Biochemist: The target is a putative orphan protein from Pseudoalteromonas tunicata: MDRRTLLKKIVLFDKPEEAFCELGNFARLSKEDALLVDKNILCDVLTLYLNQQITDEDLKDWAAFVECNDEINCTLIEDFIFALANNEMIGGINSNSIVLMLTLCK

The starting binder is a nanobody, numbered sequentially rather than by an antibody scheme: EVQLQASGGGFVQPGGSLRLSCAASGYDVSTHGMGWFRQAPGKEREFVSAIEGDDSGGTYYADSVKGRFTISRDNSKNTVYLQMNSLRAEDTATYYCAPLSAYWFLGGVERVSYWGQGTQVTVSS

Folding the sequences together gives this model.
Amino acid sequence: MDRRTLLKKIVLFDKPEEAFCELGNFARLSKEDALLVDKNILCDVLTLYLNQQITDEDLKDWAAFVECNDEINCTLIEDFIFALANNEMIGGINSNSIVLMLTLCK
Amino acid sequence: EVQLQASGGGFVQPGGSLRLSCAASGYDVSTHGMGWFRQAPGKEREFVSAIEGDDSGGTYYADSVKGRFTISRDNSKNTVYLQMNSLRAEDTATYYCAPLSAYWFLGGVERVSYWGQGTQVTVSS
Repeated sequence: MDRRTLLKKIVLFDKPEEAFCELGNFARLSKEDALLVDKNILCDVLTLYLNQQITDEDLKDWAAFVECNDEINCTLIEDFIFALANNEMIGGINSNSIVLMLTLCK
Repeated sequence: EVQLQASGGGFVQPGGSLRLSCAASGYDVSTHGMGWFRQAPGKEREFVSAIEGDDSGGTYYADSVKGRFTISRDNSKNTVYLQMNSLRAEDTATYYCAPLSAYWFLGGVERVSYWGQGTQVTVSS
């Protein structure tokens, strides 16, 4: 298990507490080795919300975490991250807005 | 509306035991996670223990309490418990229960939107 894999578990809500506790056992990723968070990961996370596995607050927290973490590269999905963090512009985080976001990101 | 009330605190000698209760209304403890947090005077609130909803089932403990504290849940009473054994002076604090977000561990207490009144635990010789 390496630090990139642990970060990915956090990003995908895959036992994220356990992954977070283990991060300190590994050196920080360089900018060149940053975890790429792309449309595939975005779609997986949006699907978790639609399946009621995470809440709207969790999705907003996810966007903030991905945006503010120097070890994560979210440049490919910047517009989606911005919309989730500032979700009044999409009418809030709800089933309708997230279904629309999914169609736009595929 | 969500209301969470911690109770069961008191005065105890070092090495003693207490059992805290968190009764919930407007919040189903069987489907969502719950956490115990504590705050000593002049300090920030800190995580103590958590129990995930039924689907995940996991329990978590801060290193400082691991092996001494046990979190549990009684769904029929919509109540979460914290059994505290081998208490130490540094466990003295006001104890709170609160709902868990998925990222409860990243920002600490800022993600908790529902705080009830806590229950005081004082460990003193």

How does it sit?

Structural biologist: All structures and binding effects here are computed, so they are plausible guesses rather than measurements. The binder leads with CDR3. Its Tyr103 lies against target Ile10, Phe13, Pro16, Asp61, Trp62 and Phe65, while its Trp104, Phe105 and Leu106 together cover target Pro16, Glu17, Phe20 and Phe65. Binder Ala102 and Arg111 meet target Asp58 and Asp61, respectively, and framework Tyr60 rests on target Glu17.

Biochemist: With that as our template, what do the binder mutations Asp54→Gly and Ala102→Arg do?

Structural biologist: Predicted binding is weaker. Ala102 sits against target Phe13 and Asp58, hydrogen-bonding to the latter through its backbone, while Asp54 in CDR2 has no lasting contact. The variant cannot be placed reliably, so the cause is unclear.

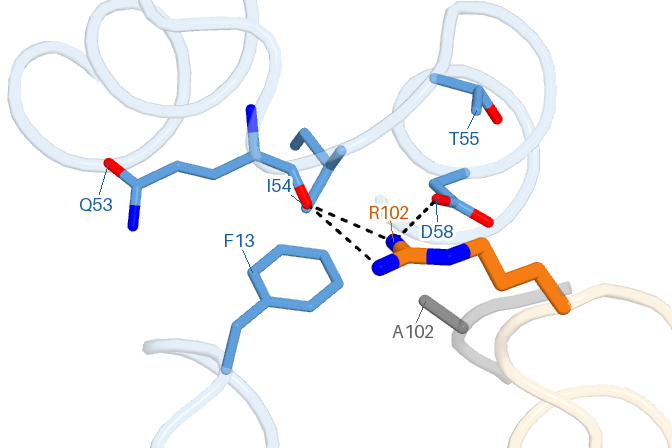
Ala102→Arg near target Phe13 and Asp58, with the old side chain gray, the new one orange and target residues blue. Only one of the repeated predictions is pictured each time, with dashes for its possible hydrogen bonds; the discussion ignores those that don't recur across predictions.

Biochemist: What about Ser101→His, Leu106→Asp and Arg111→Gln in CDR3?

Structural biologist: Predicted affinity decreases sharply, and the binding position becomes uncertain. Ser101 only grazes the target, but Leu106 contacts target Phe20 and Phe65, and Arg111 forms a salt bridge with target Asp61. Putting a carboxylate beside aromatic rings and removing a charge pair could both be costly.

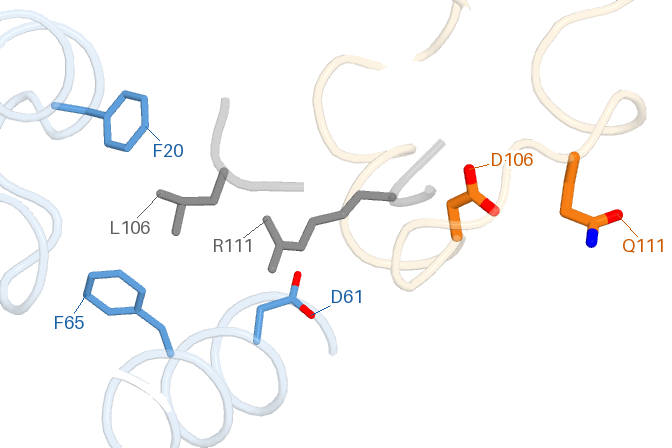
Leu106→Asp and Arg111→Gln, overlaid on the template's pose, with target Phe20, Asp61 and Phe65.

Biochemist: And Glu52→Thr with Ser101→Thr?

Structural biologist: The modelled interaction gets stronger, and this becomes the template. Glu52 in CDR2 holds a negative charge near target Glu17, whereas neutral threonine just brushes it. Thr101 lightly touches target Glu57, Asp58 and Asp61. Less repulsion may help, but neither mutation is isolated.

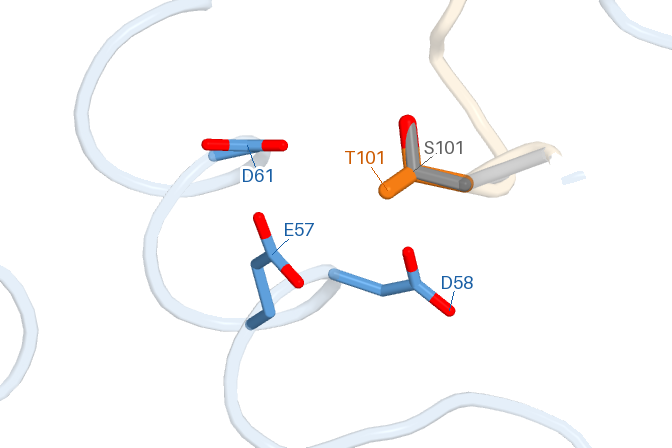
Ser101→Thr beside target Glu57, Asp58 and Asp61.

Biochemist: How do Thr101→Tyr and Phe105→Ser fare?

Structural biologist: They are predicted to be strongly deleterious. Phe105 lies against target Pro16, Glu17 and Phe20, a surface serine is probably too small to cover, and tyrosine may crowd position 101. No dependable arrangement emerges to check either idea.

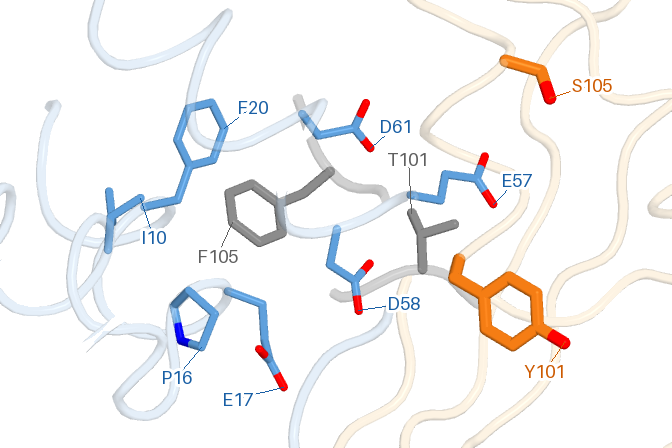
Phe105→Ser and Thr101→Tyr on the template's pose, with target Pro16, Phe20 and Asp58.

Biochemist: Suppose we combine Ser56→Lys and Phe105→Leu?

Structural biologist: Predicted binding is much weaker, with no settled placement. Leucine stays hydrophobic but lacks the flat ring, so shape may matter at 105. The change at Ser56, a CDR2 residue skimming target Glu17, could also contribute.

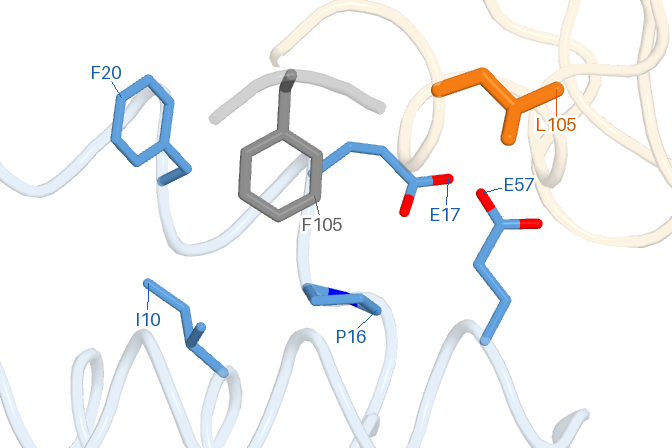
Phe105→Leu on the template's pose, facing target Pro16, Glu17 and Phe20.

Biochemist: What happens with Tyr103→Ile and Val112→Ala?

Structural biologist: That variant badly underperforms in silico, and its contacts are uncertain. Tyr103 nestles among the target's aromatic residues and hydrogen-bonds to the backbone of target Ile10, which an isoleucine side chain cannot do. Val112 in CDR3 has no regular partner, though it might support the loop.

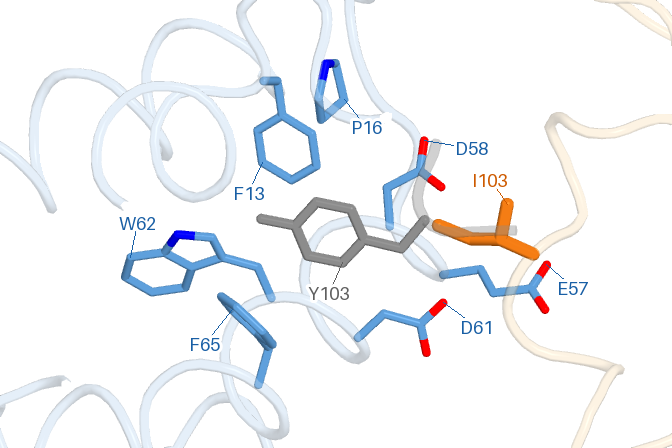
Tyr103→Ile on the template's pose, among target Phe13, Trp62 and Phe65.

Biochemist: And Ser56→Glu with Trp104→Val?

Structural biologist: The modelled interaction gets far weaker and loses its clear orientation. Trp104 rests on target Glu17, with binder Ser56 nearby. Valine offers less surface, and glutamate may add repulsion.

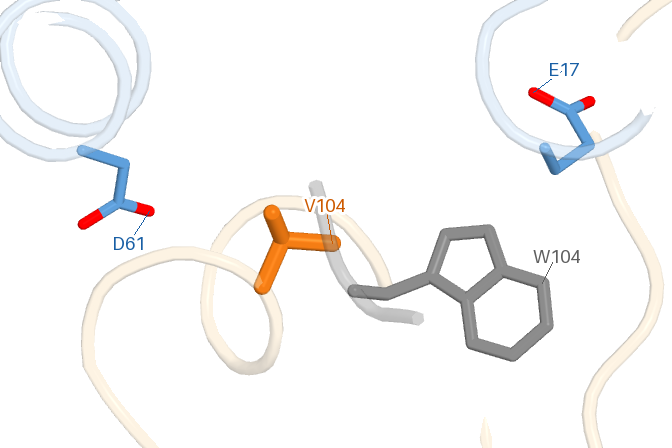
Trp104→Val on the template's pose, with target Glu17 and Asp61.

Biochemist: What about Phe105→Trp and Val112→Thr?

Structural biologist: Predicted affinity decreases steeply. The larger ring may fit poorly against target Pro16 and Phe20, or threonine may alter the loop, but the modelled complex is too uncertain to tell.

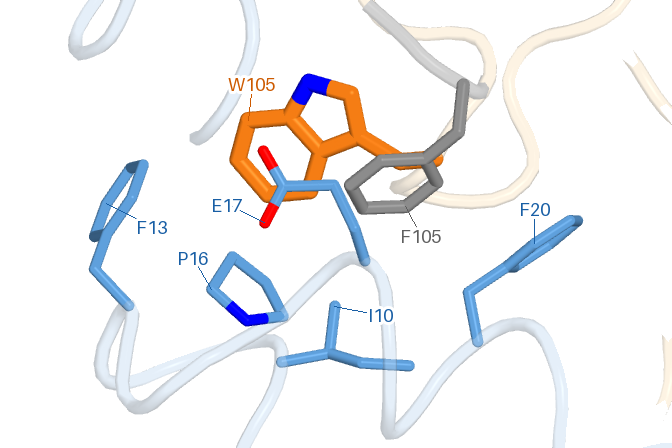
Phe105→Trp near target Phe13, Pro16 and Phe20.

Biochemist: How about Ser56→Tyr with Tyr103→His?

Structural biologist: The pair is predicted to be highly deleterious, leaving no trustworthy geometry. Histidine is smaller and more polar than the tyrosine that reaches target Ile10 and Trp62. Added bulk at binder position 56 is another possible cause.

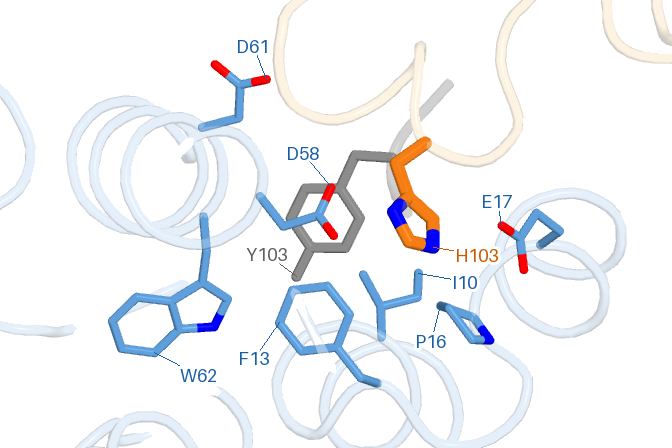
Tyr103→His near target Ile10, Phe13 and Trp62.

Biochemist: And Ser56→Leu with Trp104→Leu?

Structural biologist: Predicted binding is far weaker, and the nanobody finds no definite seat. Both positions border target Glu17, where leucines would supply neither serine's hydroxyl nor tryptophan's broad face. Either loss might matter.

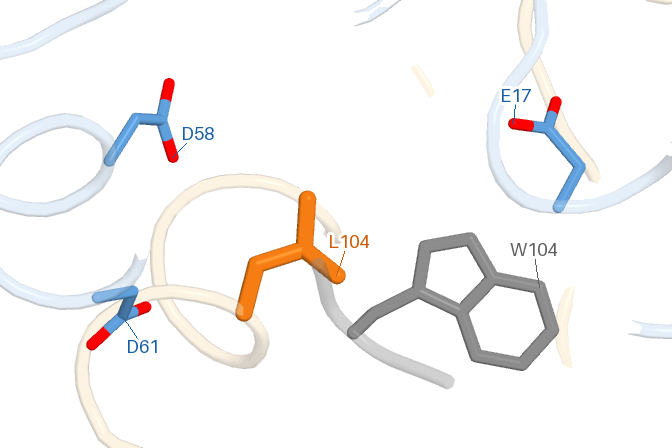
Trp104→Leu on the template's pose, with target Glu17, Asp58 and Asp61.

Biochemist: What do Tyr103→Arg and Val112→Tyr give?

Structural biologist: A large decrease in predicted affinity, without a reliable placement. Despite the nearby acids, arginine may be ill suited to tyrosine's spot among target Phe13, Trp62 and Phe65. The share due to binder Tyr112 is unknown.

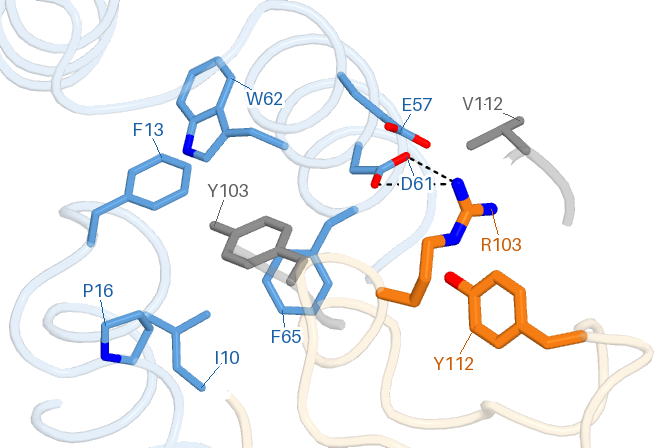
Tyr103→Arg and Val112→Tyr with target Phe13, Asp61, Trp62 and Phe65.

Biochemist: What about Asp28→Thr, Ala102→Arg and Tyr103→Leu?

Structural biologist: This variant greatly outperforms the template in silico and replaces it. Arg102 forms a salt bridge with target Asp58, where alanine offers a backbone hydrogen bond. Leu103 contacts target Phe13 and Asp58, giving up tyrosine's other partners. Position 28 in CDR1 has no steady contact either way.

The nanobody also shifts. Its framework Phe47 meets target Phe20 and Cys21, its Asp63 makes a backbone-to-backbone hydrogen bond with that cysteine, and its Leu106 leaves target Phe20. Since Arg102 also appears in the variant with Gly54, which underperforms, its value may depend on the accompanying mutations.

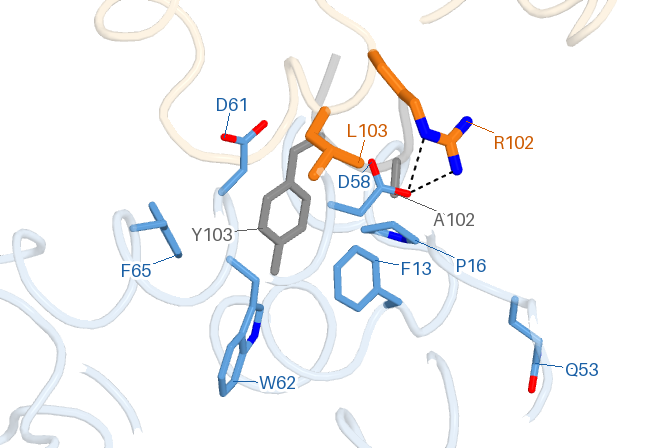
Tyr103→Leu and Ala102→Arg near target Phe13, Asp58 and Asp61.

Biochemist: From there, what do Thr52→Glu and Thr101→Glu do?

Structural biologist: Predicted affinity increases, and both join the template. Neither threonine has a steady contact in the shifted arrangement, nor does Glu101, and Glu52 restores the like charge near target Glu17. Those contacts don't explain the gain. It may be indirect, since binder Arg102 now leans on target Glu57 instead of Asp58 and adds a salt bridge to target Asp61.

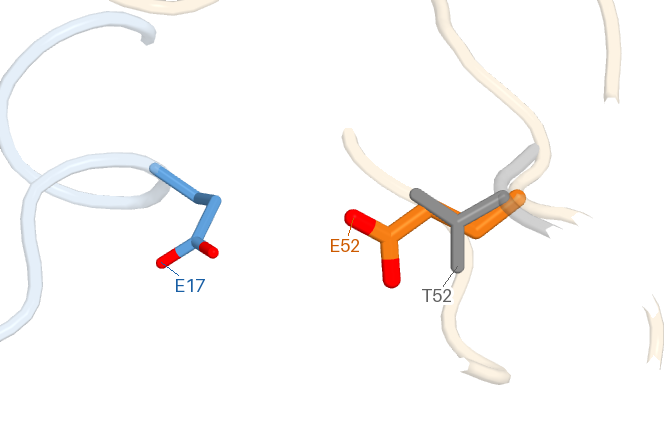
Thr52→Glu beside target Glu17.

Biochemist: And Trp104→Phe with Arg111→Pro?

Structural biologist: The modelled interaction gets much weaker, with no clear docking position. Trp104 now spans target Glu17 and Phe20, which a smaller ring may cover less well. Proline cannot keep the salt bridge to target Asp61 and may distort CDR3.

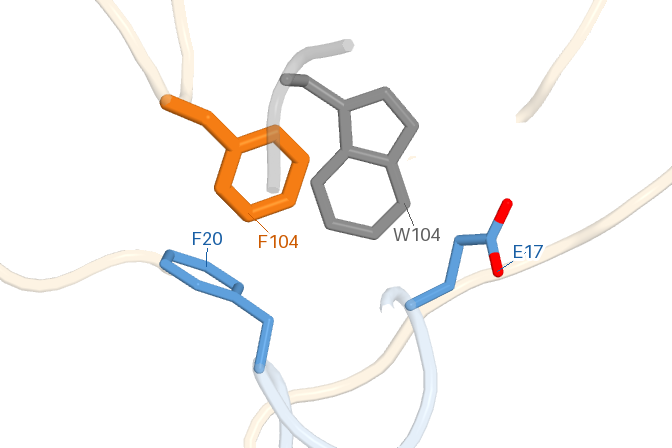
Trp104→Phe on the template's pose, beside target Glu17 and Phe20.

Biochemist: How do Phe105→Leu and Gly107→Met fare?

Structural biologist: They underperform heavily in silico, leaving the interface undefined. Phe105 now touches target Phe13 as well as Pro16, Glu17 and Phe20, and leucine may fill that space poorly. Gly107 skirts target Phe20 and Phe65, where methionine could crowd the loop.

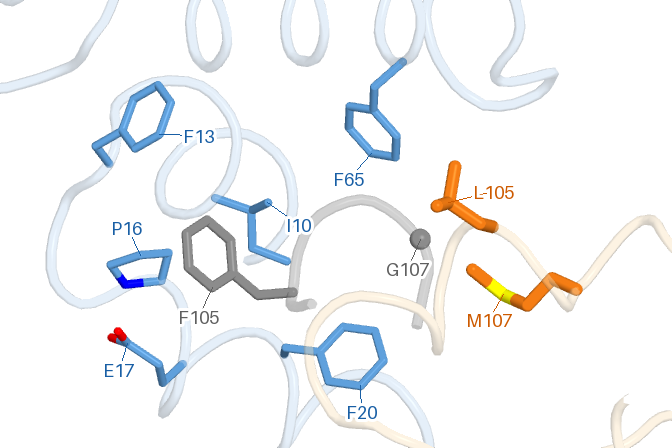
Phe105→Leu and Gly107→Met on the template's pose, with target Phe13, Phe20 and Phe65.

Biochemist: And Phe105→Asp, Leu106→Val and Gly107→Arg?

Structural biologist: Predicted binding is much weaker, and no convincing complex forms. Aspartate would put a negative charge beside target Glu17 and Phe20, valine may fall short of leucine's partner, target Phe65, and arginine replaces a flexible glycine. Their effects cannot be separated.

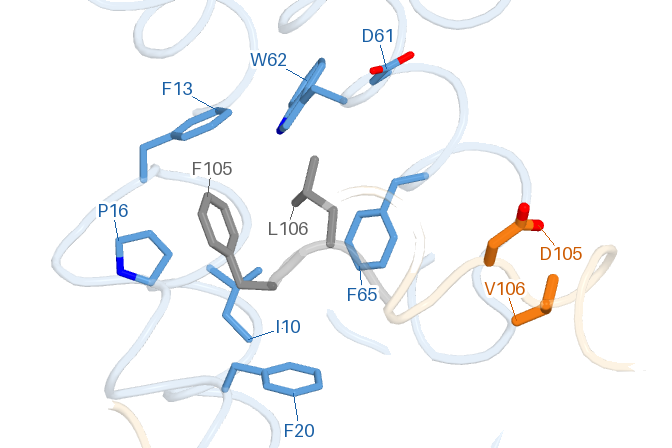
Phe105→Asp and Leu106→Val on the template's pose, with target Phe13, Phe20 and Phe65.

Biochemist: Which design is best overall?

Structural biologist: The one carrying Asp28→Thr, Ser101→Glu, Ala102→Arg and Tyr103→Leu, with Glu52 restored. Its predicted binding is far stronger than the starting design's: EVQLQASGGGFVQPGGSLRLSCAASGYTVSTHGMGWFRQAPGKEREFVSAIEGDDSGGTYYADSVKGRFTISRDNSKNTVYLQMNSLRAEDTATYYCAPLERLWFLGGVERVSYWGQGTQVTVSS

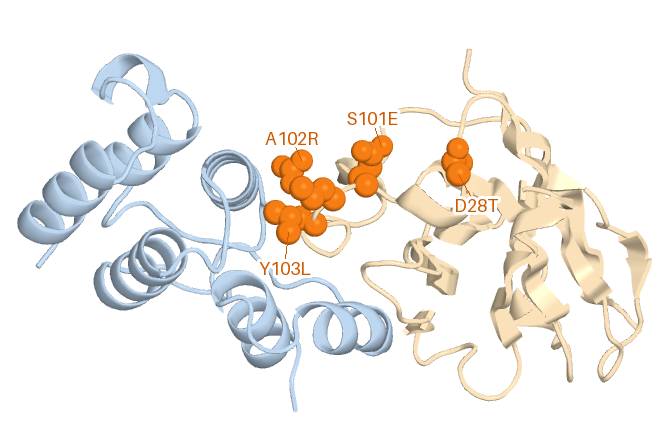
The final complex, with the target pale blue, the binder pale orange and side chains that differ from the start as orange spheres.

Biochemist: So what does this target want from a binder?

Structural biologist: The predictions favor positive charges at its acidic patch and hydrophobic side chains on its aromatic surface. Binder Arg102 pairs with target Glu57, Asp58 and Asp61, binder Arg111 shares that last partner, and binder Leu103 rests on target Asp58. Binder Trp104 and Phe105 together cover target Phe13, Pro16, Glu17 and Phe20, while binder Leu106 meets target Phe65. The framework extends the interface, with Phe47 on target Phe20 and Cys21, Tyr60 on target Glu17, and Asp63 hydrogen-bonded to target Cys21 and Asn25.

They disfavor variants that replace Trp104, Phe105 or Arg111, or put charges at binder positions 105 to 107. Because every variant combines mutations, these preferences are inferences, best supported for keeping tryptophan at 104 and phenylalanine at 105.